Engineering a nanobody against a HicA family toxin

The target is a type II toxin-antitoxin system HicA family toxin from Myxococcota.

Target sequence: MTKKAKLLASIRNNPKDVRFDELVTVLEAVGFVRVRQSGSHAIYQHANHPLELVNLQATKDGKAKPYQVSQVIAVLDRCKLEL

Starting nanobody, numbered sequentially: QVQLVESGGGLVQAGGSLRLACIASGRTLNDYVIAWFRQAPGKEREFVAAIVWSGGLTYYGESVKGRFTISRDNAKNTVYLQMNRLKPEDTAVYFCAAIDLQFTRLSSPDDYDFWGQGTQVTVSS

A model of the two together, with the target as the first chain:
Amino acid sequence: MTKKAKLLASIRNNPKDVRFDELVTVLEAVGFVRVRQSGSHAIYQHANHPLELVNLQATKDGKAKPYQVSQVIAVLDRCKLEL
Amino acid sequence: QVQLVESGGGLVQAGGSLRLACIASGRTLNDYVIAWFRQAPGKEREFVAAIVWSGGLTYYGESVKGRFTISRDNAKNTVYLQMNRLKPEDTAVYFCAAIDLQFTRLSSPDDYDFWGQGTQVTVSS
């Protein structure tokens, strides 16, 4: 299991305690690319799933908001994206 | 609160063109996605097109890509759907919908919070 696959497994096991940079790392690892950045907001798109738009917002404490973690996990599952 | 009113529907012959408008009121749209969905009789709502209001990123369903164009007019709080080379299978009630940009599955009607009442488009063969 790769370092990034272990990271995704950790996020699935404890989605309420996830750092923002970890969430971005996994999102990029499965093929999402940032297509727009405005301040703390970043919009990500995947070439094979162009209607699955992911908007992440960085926080002051570096922790990912639980709803953003849930949205990313749901996107990965809907798109069958694995590491 | 966002209120959406569609207009511009009607009867058109195959190969023709039609432009729909979705007029928004109540709030500024800066942090919203505005989308068009359509529903033919006996079918589920189908994603047609979406625009991220700020910055103007646009998205299209595969069945309309290359034929339909979504755009916006900031001054009028209006989103347009230009429909070209219309086919009988484009016949449907067209709905405008809106959602906060933080919710990101563009093609899922269940994710959209605000809906217009719809405008009928009929394409005769």

All structures and binding effects described here are computed predictions, not measurements.

1. The starting nanobody is the first parent sequence, the design a candidate must beat. This candidate carries Leu101→Ser and Leu106→Phe, both in CDR3. Leu101 rests against target Ile43, while Leu106 touches target Leu51 and Leu53 and hydrogen-bonds backbone to backbone with Leu51. The pair is evaluated for its effect on binding, and the predicted call is unfavorable. No reliable complex emerges. Serine may offer too little nonpolar surface, or phenylalanine too much bulk.

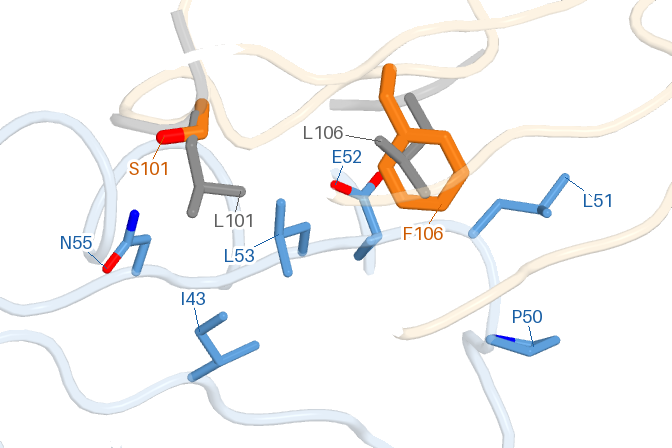
Leu101→Ser and Leu106→Phe near target Ile43, Leu51 and Leu53, with old side chains gray, new ones orange and target residues blue. Throughout, dashed lines are the polar contacts of just the one model drawn; some don't hold up in repeat predictions, and the text doesn't count them.

2. Thr104→Ile and Ser107→Arg also lie in CDR3. Thr104 pairs its backbone with target Leu53 and touches Leu53 and Val54, whereas Ser107 only grazes target Leu51. In this model, the swaps appear to leave the binder worse at binding. Its placement becomes uncertain, perhaps because larger side chains crowd the stretch that pairs with the target's strand.

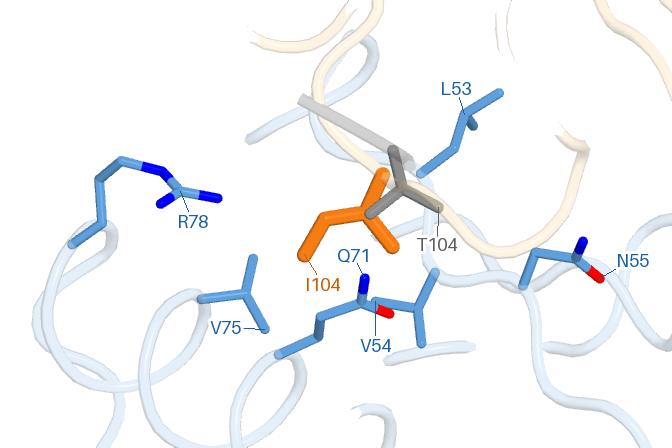
Thr104→Ile beside target Leu53, Val54 and Asn55.

3. Leu57→Val shortens a CDR2 side chain lying against target Arg36, and Thr104→Met lengthens the one beside target Leu53 and Val54. This sequence is predicted to bind more loosely, with no dependable binding geometry. Both replacements of Thr104 add bulk and remove its hydroxyl, which may matter, although neither is tested alone.

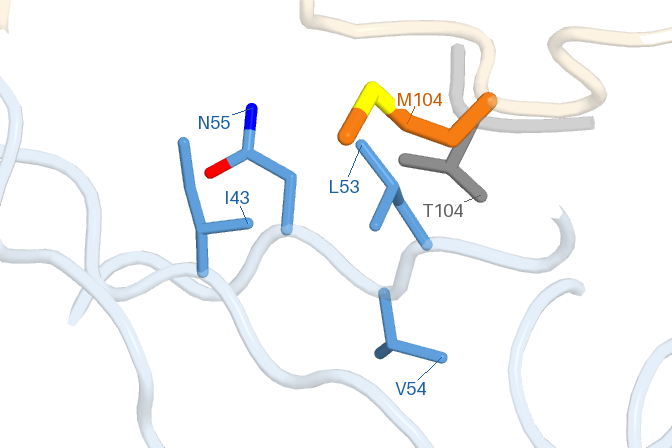
Thr104→Met among target Ile43, Leu53 and Val54.

4. Ser54→Ile and Gly55→Ala alter neighbors in CDR2. Ser54 makes a backbone hydrogen bond to target Arg36, which Gly55 scarcely reaches. The predicted call on binding is strongly favorable. Ile54 lies against target Ser38 and His41, while Ala55 takes over the bond to Arg36 and nestles against it. Binder Asp31 gains a hydrogen bond to His41, and binder Leu101 trades target Ile43 for His41. The added nonpolar surface probably seats the loop more snugly, though the credit belongs to the pair. This candidate becomes the parent sequence.

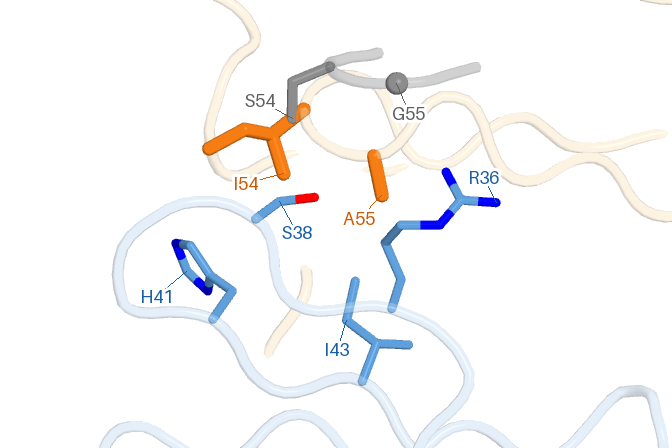
Ser54→Ile and Gly55→Ala with target Arg36, Ser38 and His41.

5. Ala55→Gly removes the methyl group beside target Arg36. It comes with Gln102→Asp, at a CDR3 residue that touches target Tyr67 and makes a backbone hydrogen bond to Gln71. In this model, the binder appears much worse at binding. Gly55 keeps the hydrogen bond to Arg36 but loses the packing, and Asp102 keeps Tyr67 but loses the Gln71 bond. Either loss could contribute, as could the added glycine flexibility or negative charge.

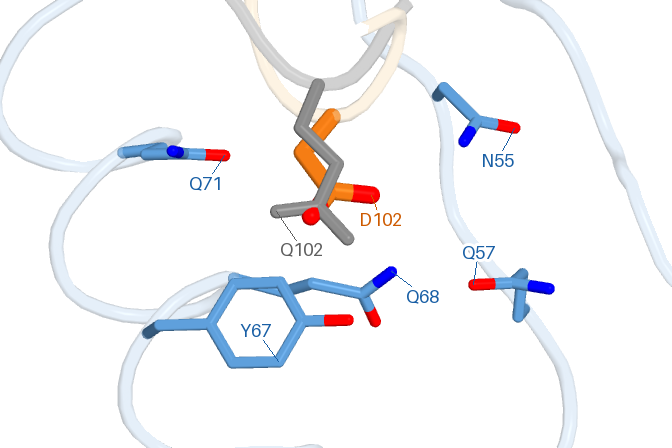
Gln102→Asp near target Tyr67, Gln68 and Gln71.

6. Tyr59→Phe in CDR2 and Leu106→Tyr in CDR3 change residues that both cover target Leu51 and Leu53. The sequence containing them is expected to bind far more loosely, and it cannot be placed reliably on the target. As in candidate 1, a ring at binder position 106 may fit this shared patch poorly, but the missing Tyr59 hydroxyl could also be responsible.

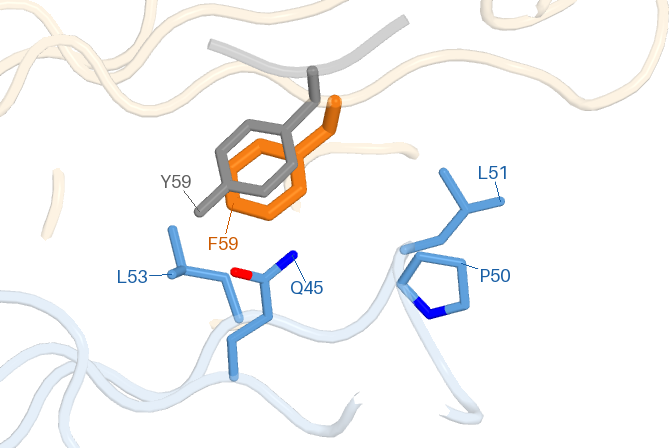
Tyr59→Phe beside target Gln45, Leu51 and Leu53.

7. Asp31→Arg reverses the charge of a CDR1 residue that hydrogen-bonds to target His41, and Leu101→Asn replaces a side chain touching target His41 and Asn55. The predicted call is roughly neutral, so the parent sequence stays. Arg31 finds no lasting partner, and Asn101 just brushes target Leu53. Binder Ile54 loses target Ser38, while binder Val52 gains Leu53. The original contacts at 31 and 101 seem dispensable, or their loss is offset.

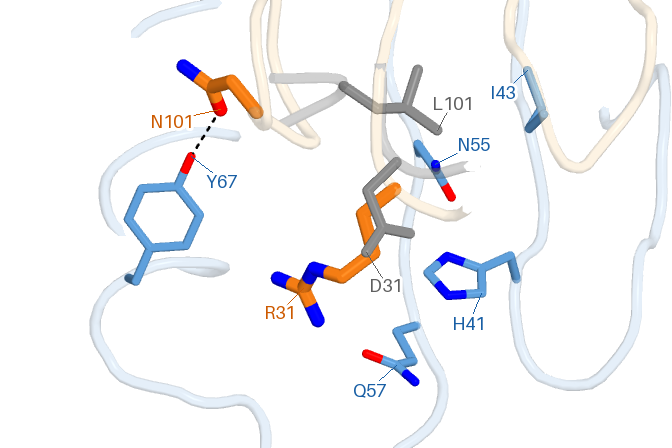
Asp31→Arg and Leu101→Asn around target His41, Ile43 and Asn55.

8. Ile54→Gln and Leu57→Trp return to CDR2, where Ile54 meets target Ser38 and His41, and Leu57 meets target Arg36 and Ile43. In this model, the swaps appear to leave the binder far worse at binding. No trustworthy arrangement is found. Polar glutamine may be a poor substitute for isoleucine, and tryptophan may overfill the space leucine occupies.

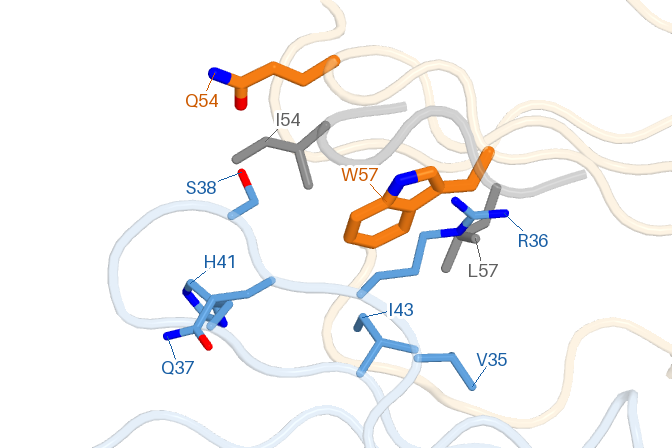
Ile54→Gln and Leu57→Trp by target Arg36, Ser38, His41 and Ile43.

9. Asp31→Glu lengthens the acid bonded to target His41. Arg105→Phe removes a positive CDR3 side chain that lies against the likewise positive target Arg78. This sequence is predicted to bind more loosely. Yet Glu31 keeps the hydrogen bond, Phe105 touches target Glu52 and Arg78, and binder Thr104 gains contact with target Val75 and a hydrogen bond to Arg78. Removing like charges would ordinarily help, and these contacts do not explain the decline.

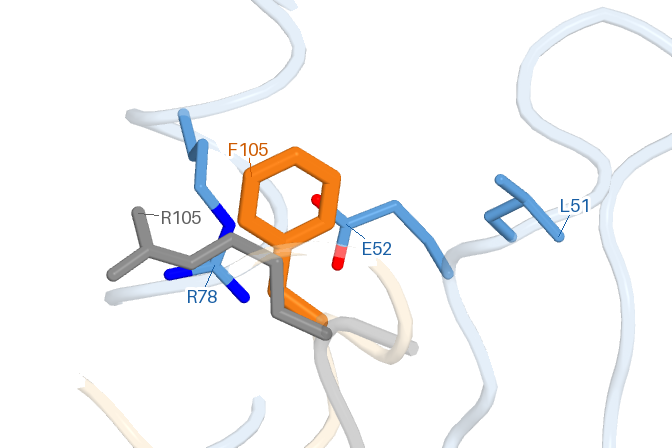
Arg105→Phe near target Glu52 and Arg78.

10. Leu101→Phe enlarges the residue against target His41 and Asn55, and Ser107→Thr adds a methyl group at the fringe of target Leu51. The predicted call on binding is strongly unfavorable. Phe101 leaves His41 and touches target Ile43, Leu53 and Asn55, while Thr107 settles against Leu51. The contacts give no clear cause, though fitting a large nonpolar ring might strain CDR3.

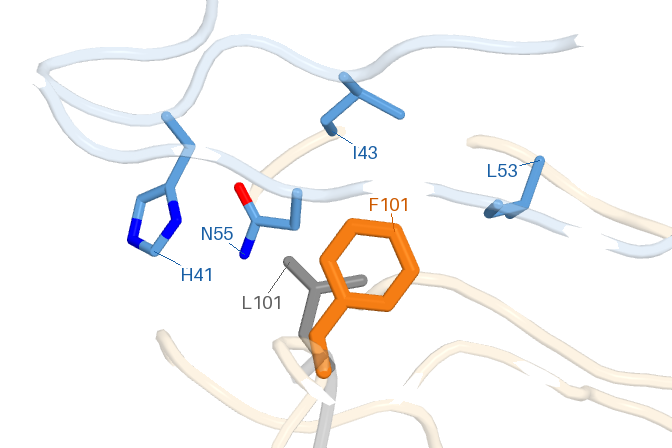
Leu101→Phe among target His41, Ile43, Leu53 and Asn55.

11. Asp31→Asn neutralizes the partner of target His41, and Leu57→Phe puts a ring where leucine touches target Arg36 and Ile43. In this model, binding appears much worse, and the binder's position is unresolved. Since candidate 7 tolerates losing Asp31, suspicion falls mainly on aromatic bulk at 57, a feature shared with candidate 8.

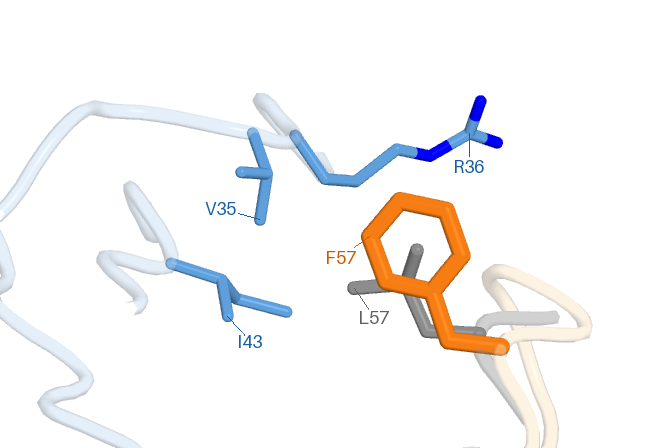
Leu57→Phe beside target Val35, Arg36 and Ile43.

12. Gln102→Leu replaces the residue contacting target Tyr67 and Gln71, and Ser107→Leu the one just reaching target Leu51. The sequence containing both is expected to bind much more loosely. No credible complex forms in the prediction. Leucine cannot make side-chain hydrogen bonds, so it may suit the polar surroundings of binder position 102 poorly, though either swap could be responsible.

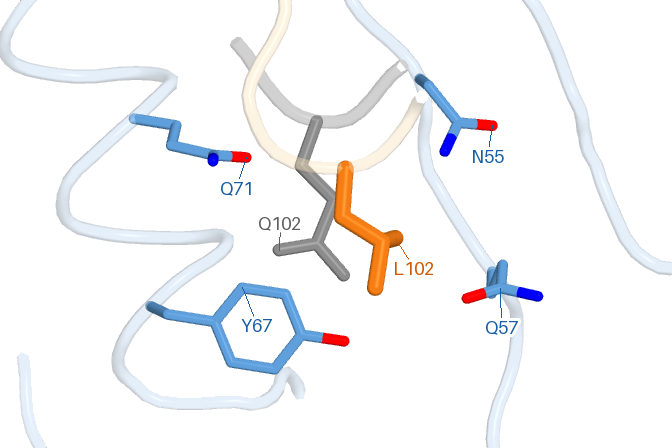
Gln102→Leu near target Asn55, Gln57, Tyr67 and Gln71.

13. Leu101→His and Ser107→Asn change the residue against target His41 and Asn55 and the one skimming target Leu51. The predicted call on binding is strongly favorable. His101 has no persistent target contact, while Asn107 rests on Leu51. Elsewhere in the binder, Val52 gains target Leu53, Tyr59 hydrogen-bonds to target Gln45, and Gln102 packs against Asn55, although Thr104 loses its packing on Leu53. The benefit may be largely indirect, with the two swaps letting neighboring residues seat better. This candidate becomes the parent sequence.

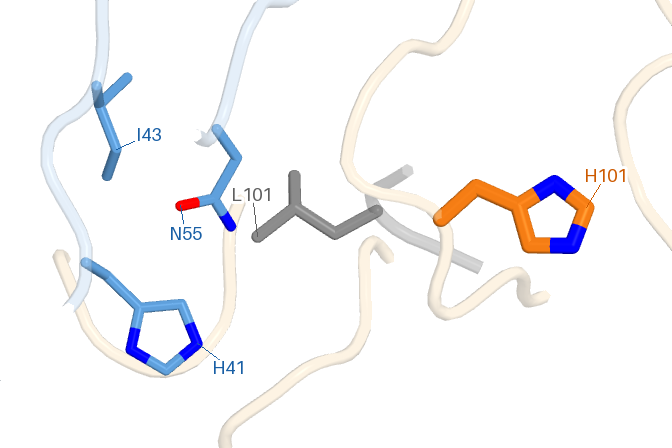
Leu101→His near target His41, Ile43 and Asn55.

14. Asp31→Ser shortens the residue bonded to target His41, and Leu106→Lys introduces a charge where leucine covers target Leu51 and Leu53. In this model, the swaps appear to leave the binder far worse at binding, with no well-defined placement. Burying lysine against leucines is usually costly, which makes it the likelier cause.

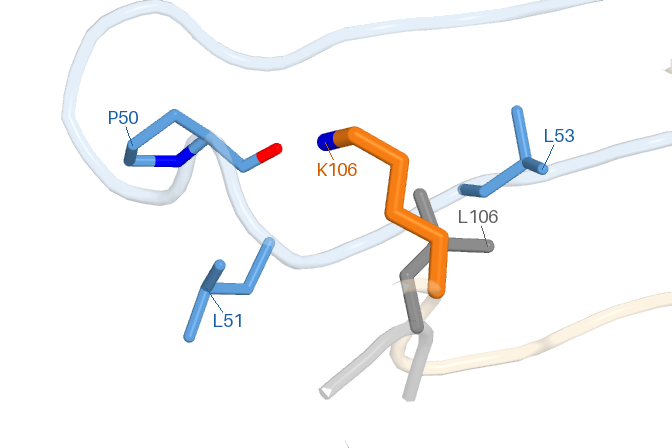
Leu106→Lys beside target Pro50, Leu51 and Leu53.

15. Leu57→Trp and Leu106→Met replace the leucine against target Arg36 and Ile43 and the leucine against target Leu51 and Leu53. This sequence is predicted to bind far more loosely, and its orientation on the target is uncertain. Tryptophan may again be too large. Methionine preserves nonpolar character at 106 but not leucine's branched shape, so it may contribute too.

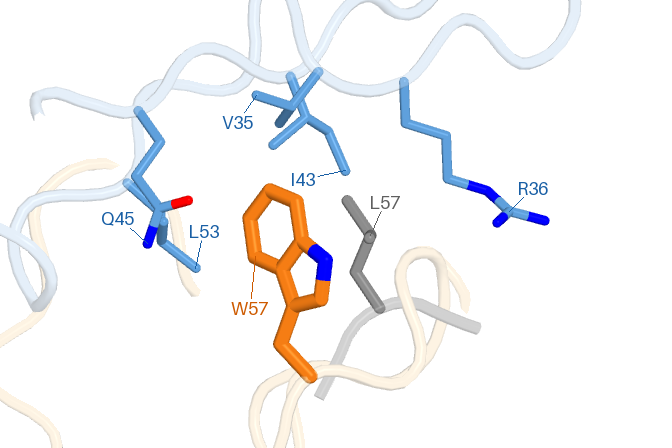
Leu57→Trp near target Val35, Arg36, Ile43 and Gln45.

16. Asn30→Ser alters a CDR1 residue at the edge of target His41, and Leu57→Met the side chain on target Arg36 and Ile43. The predicted call is about neutral, and the parent sequence stays. Ser30 remains peripheral, while Met57 keeps leucine's partners and adds target Val35. However, binder Ala55 loses its packing on Arg36, and binder Tyr59 loses its hold on target Gln45. Flexible methionine seems to fit where valine and rings may not, with gains and losses balancing.

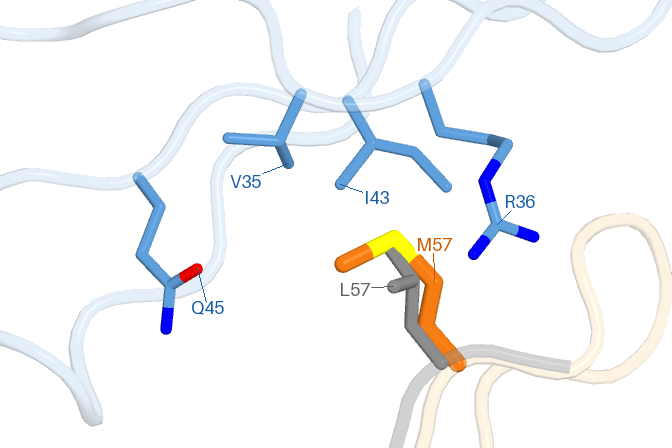
Leu57→Met beside target Val35, Arg36, Ile43 and Gln45.

17. Gln102→Arg and Asn107→Asp add opposite charges to CDR3. Asn107 touches target Leu51. Gln102 now lies along target Asn55, Leu56, Gln57 and Tyr67, hydrogen-bonding to the backbones of Asn55 and Gln57 and to Tyr67 and Gln68. In this model, the binder appears much worse at binding. Asp107 still touches Leu51, but Arg102 has only contact with Tyr67 and a backbone bond to target Gln71. Binder Ile54 also loses target His41, and binder Tyr59 loses target Gln45. The lost glutamine network is the likeliest explanation, as arginine is longer and its side chain cannot accept hydrogen bonds.

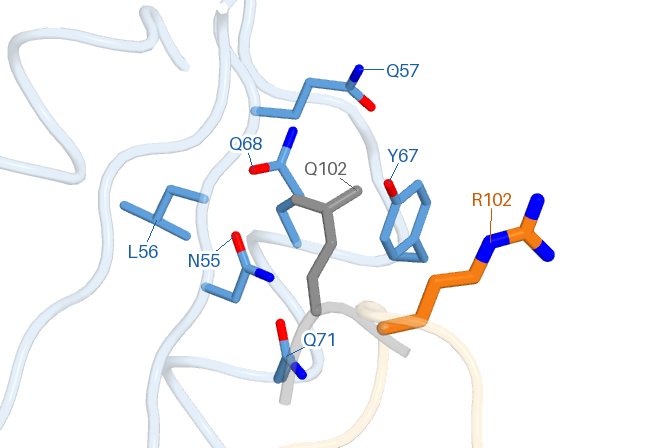
Gln102→Arg among target Asn55, Gln57, Tyr67, Gln68 and Gln71.

The best design overall is candidate 13, which carries Ser54→Ile, Gly55→Ala, Leu101→His and Ser107→Asn. It is predicted to bind far better than the starting nanobody, with a confidently modelled interface.

Final sequence: QVQLVESGGGLVQAGGSLRLACIASGRTLNDYVIAWFRQAPGKEREFVAAIVWIAGLTYYGESVKGRFTISRDNAKNTVYLQMNRLKPEDTAVYFCAAIDHQFTRLNSPDDYDFWGQGTQVTVSS

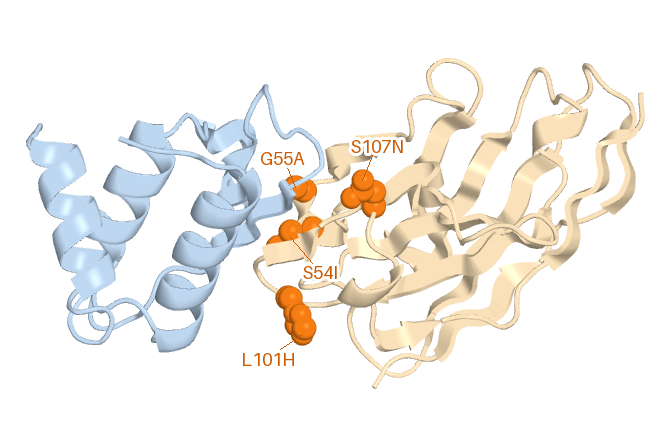
The final complex, with the target pale blue, the binder pale orange and the side chains that differ from the start as orange spheres.

The predictions favor a binder whose CDR3 runs along the target strand, with the backbones of Gln102, Thr104 and Leu106 bonded to target Asn55, Leu53 and Leu51, respectively. Binder position 102 suits glutamine's neutral amide, and Phe103 supplies an aromatic side chain against target Val54, Leu56, Gln68, Gln71 and Val72. The target's Leu51 and Leu53 patch favors nonpolar cover from binder Phe47, Val52, Tyr59 and Leu106, with Tyr59 also bonding to target Gln45. Around target Arg36, Ser38, His41 and Ile43, the preferred CDR2 has isoleucine at 54, alanine at 55 and leucine or methionine at 57. Polar His101 and Asn107 are favored together, while binder positions 30 and 31 seem less demanding.

The predictions discourage rings at binder position 57, larger nonpolar residues at 104, and replacing Gln102 or Leu106, although each inference rests on paired swaps. They also caution against pursuing extra contacts for their own sake, since the candidates with phenylalanine at 101 or 105 touch more of the target yet are expected to bind less well.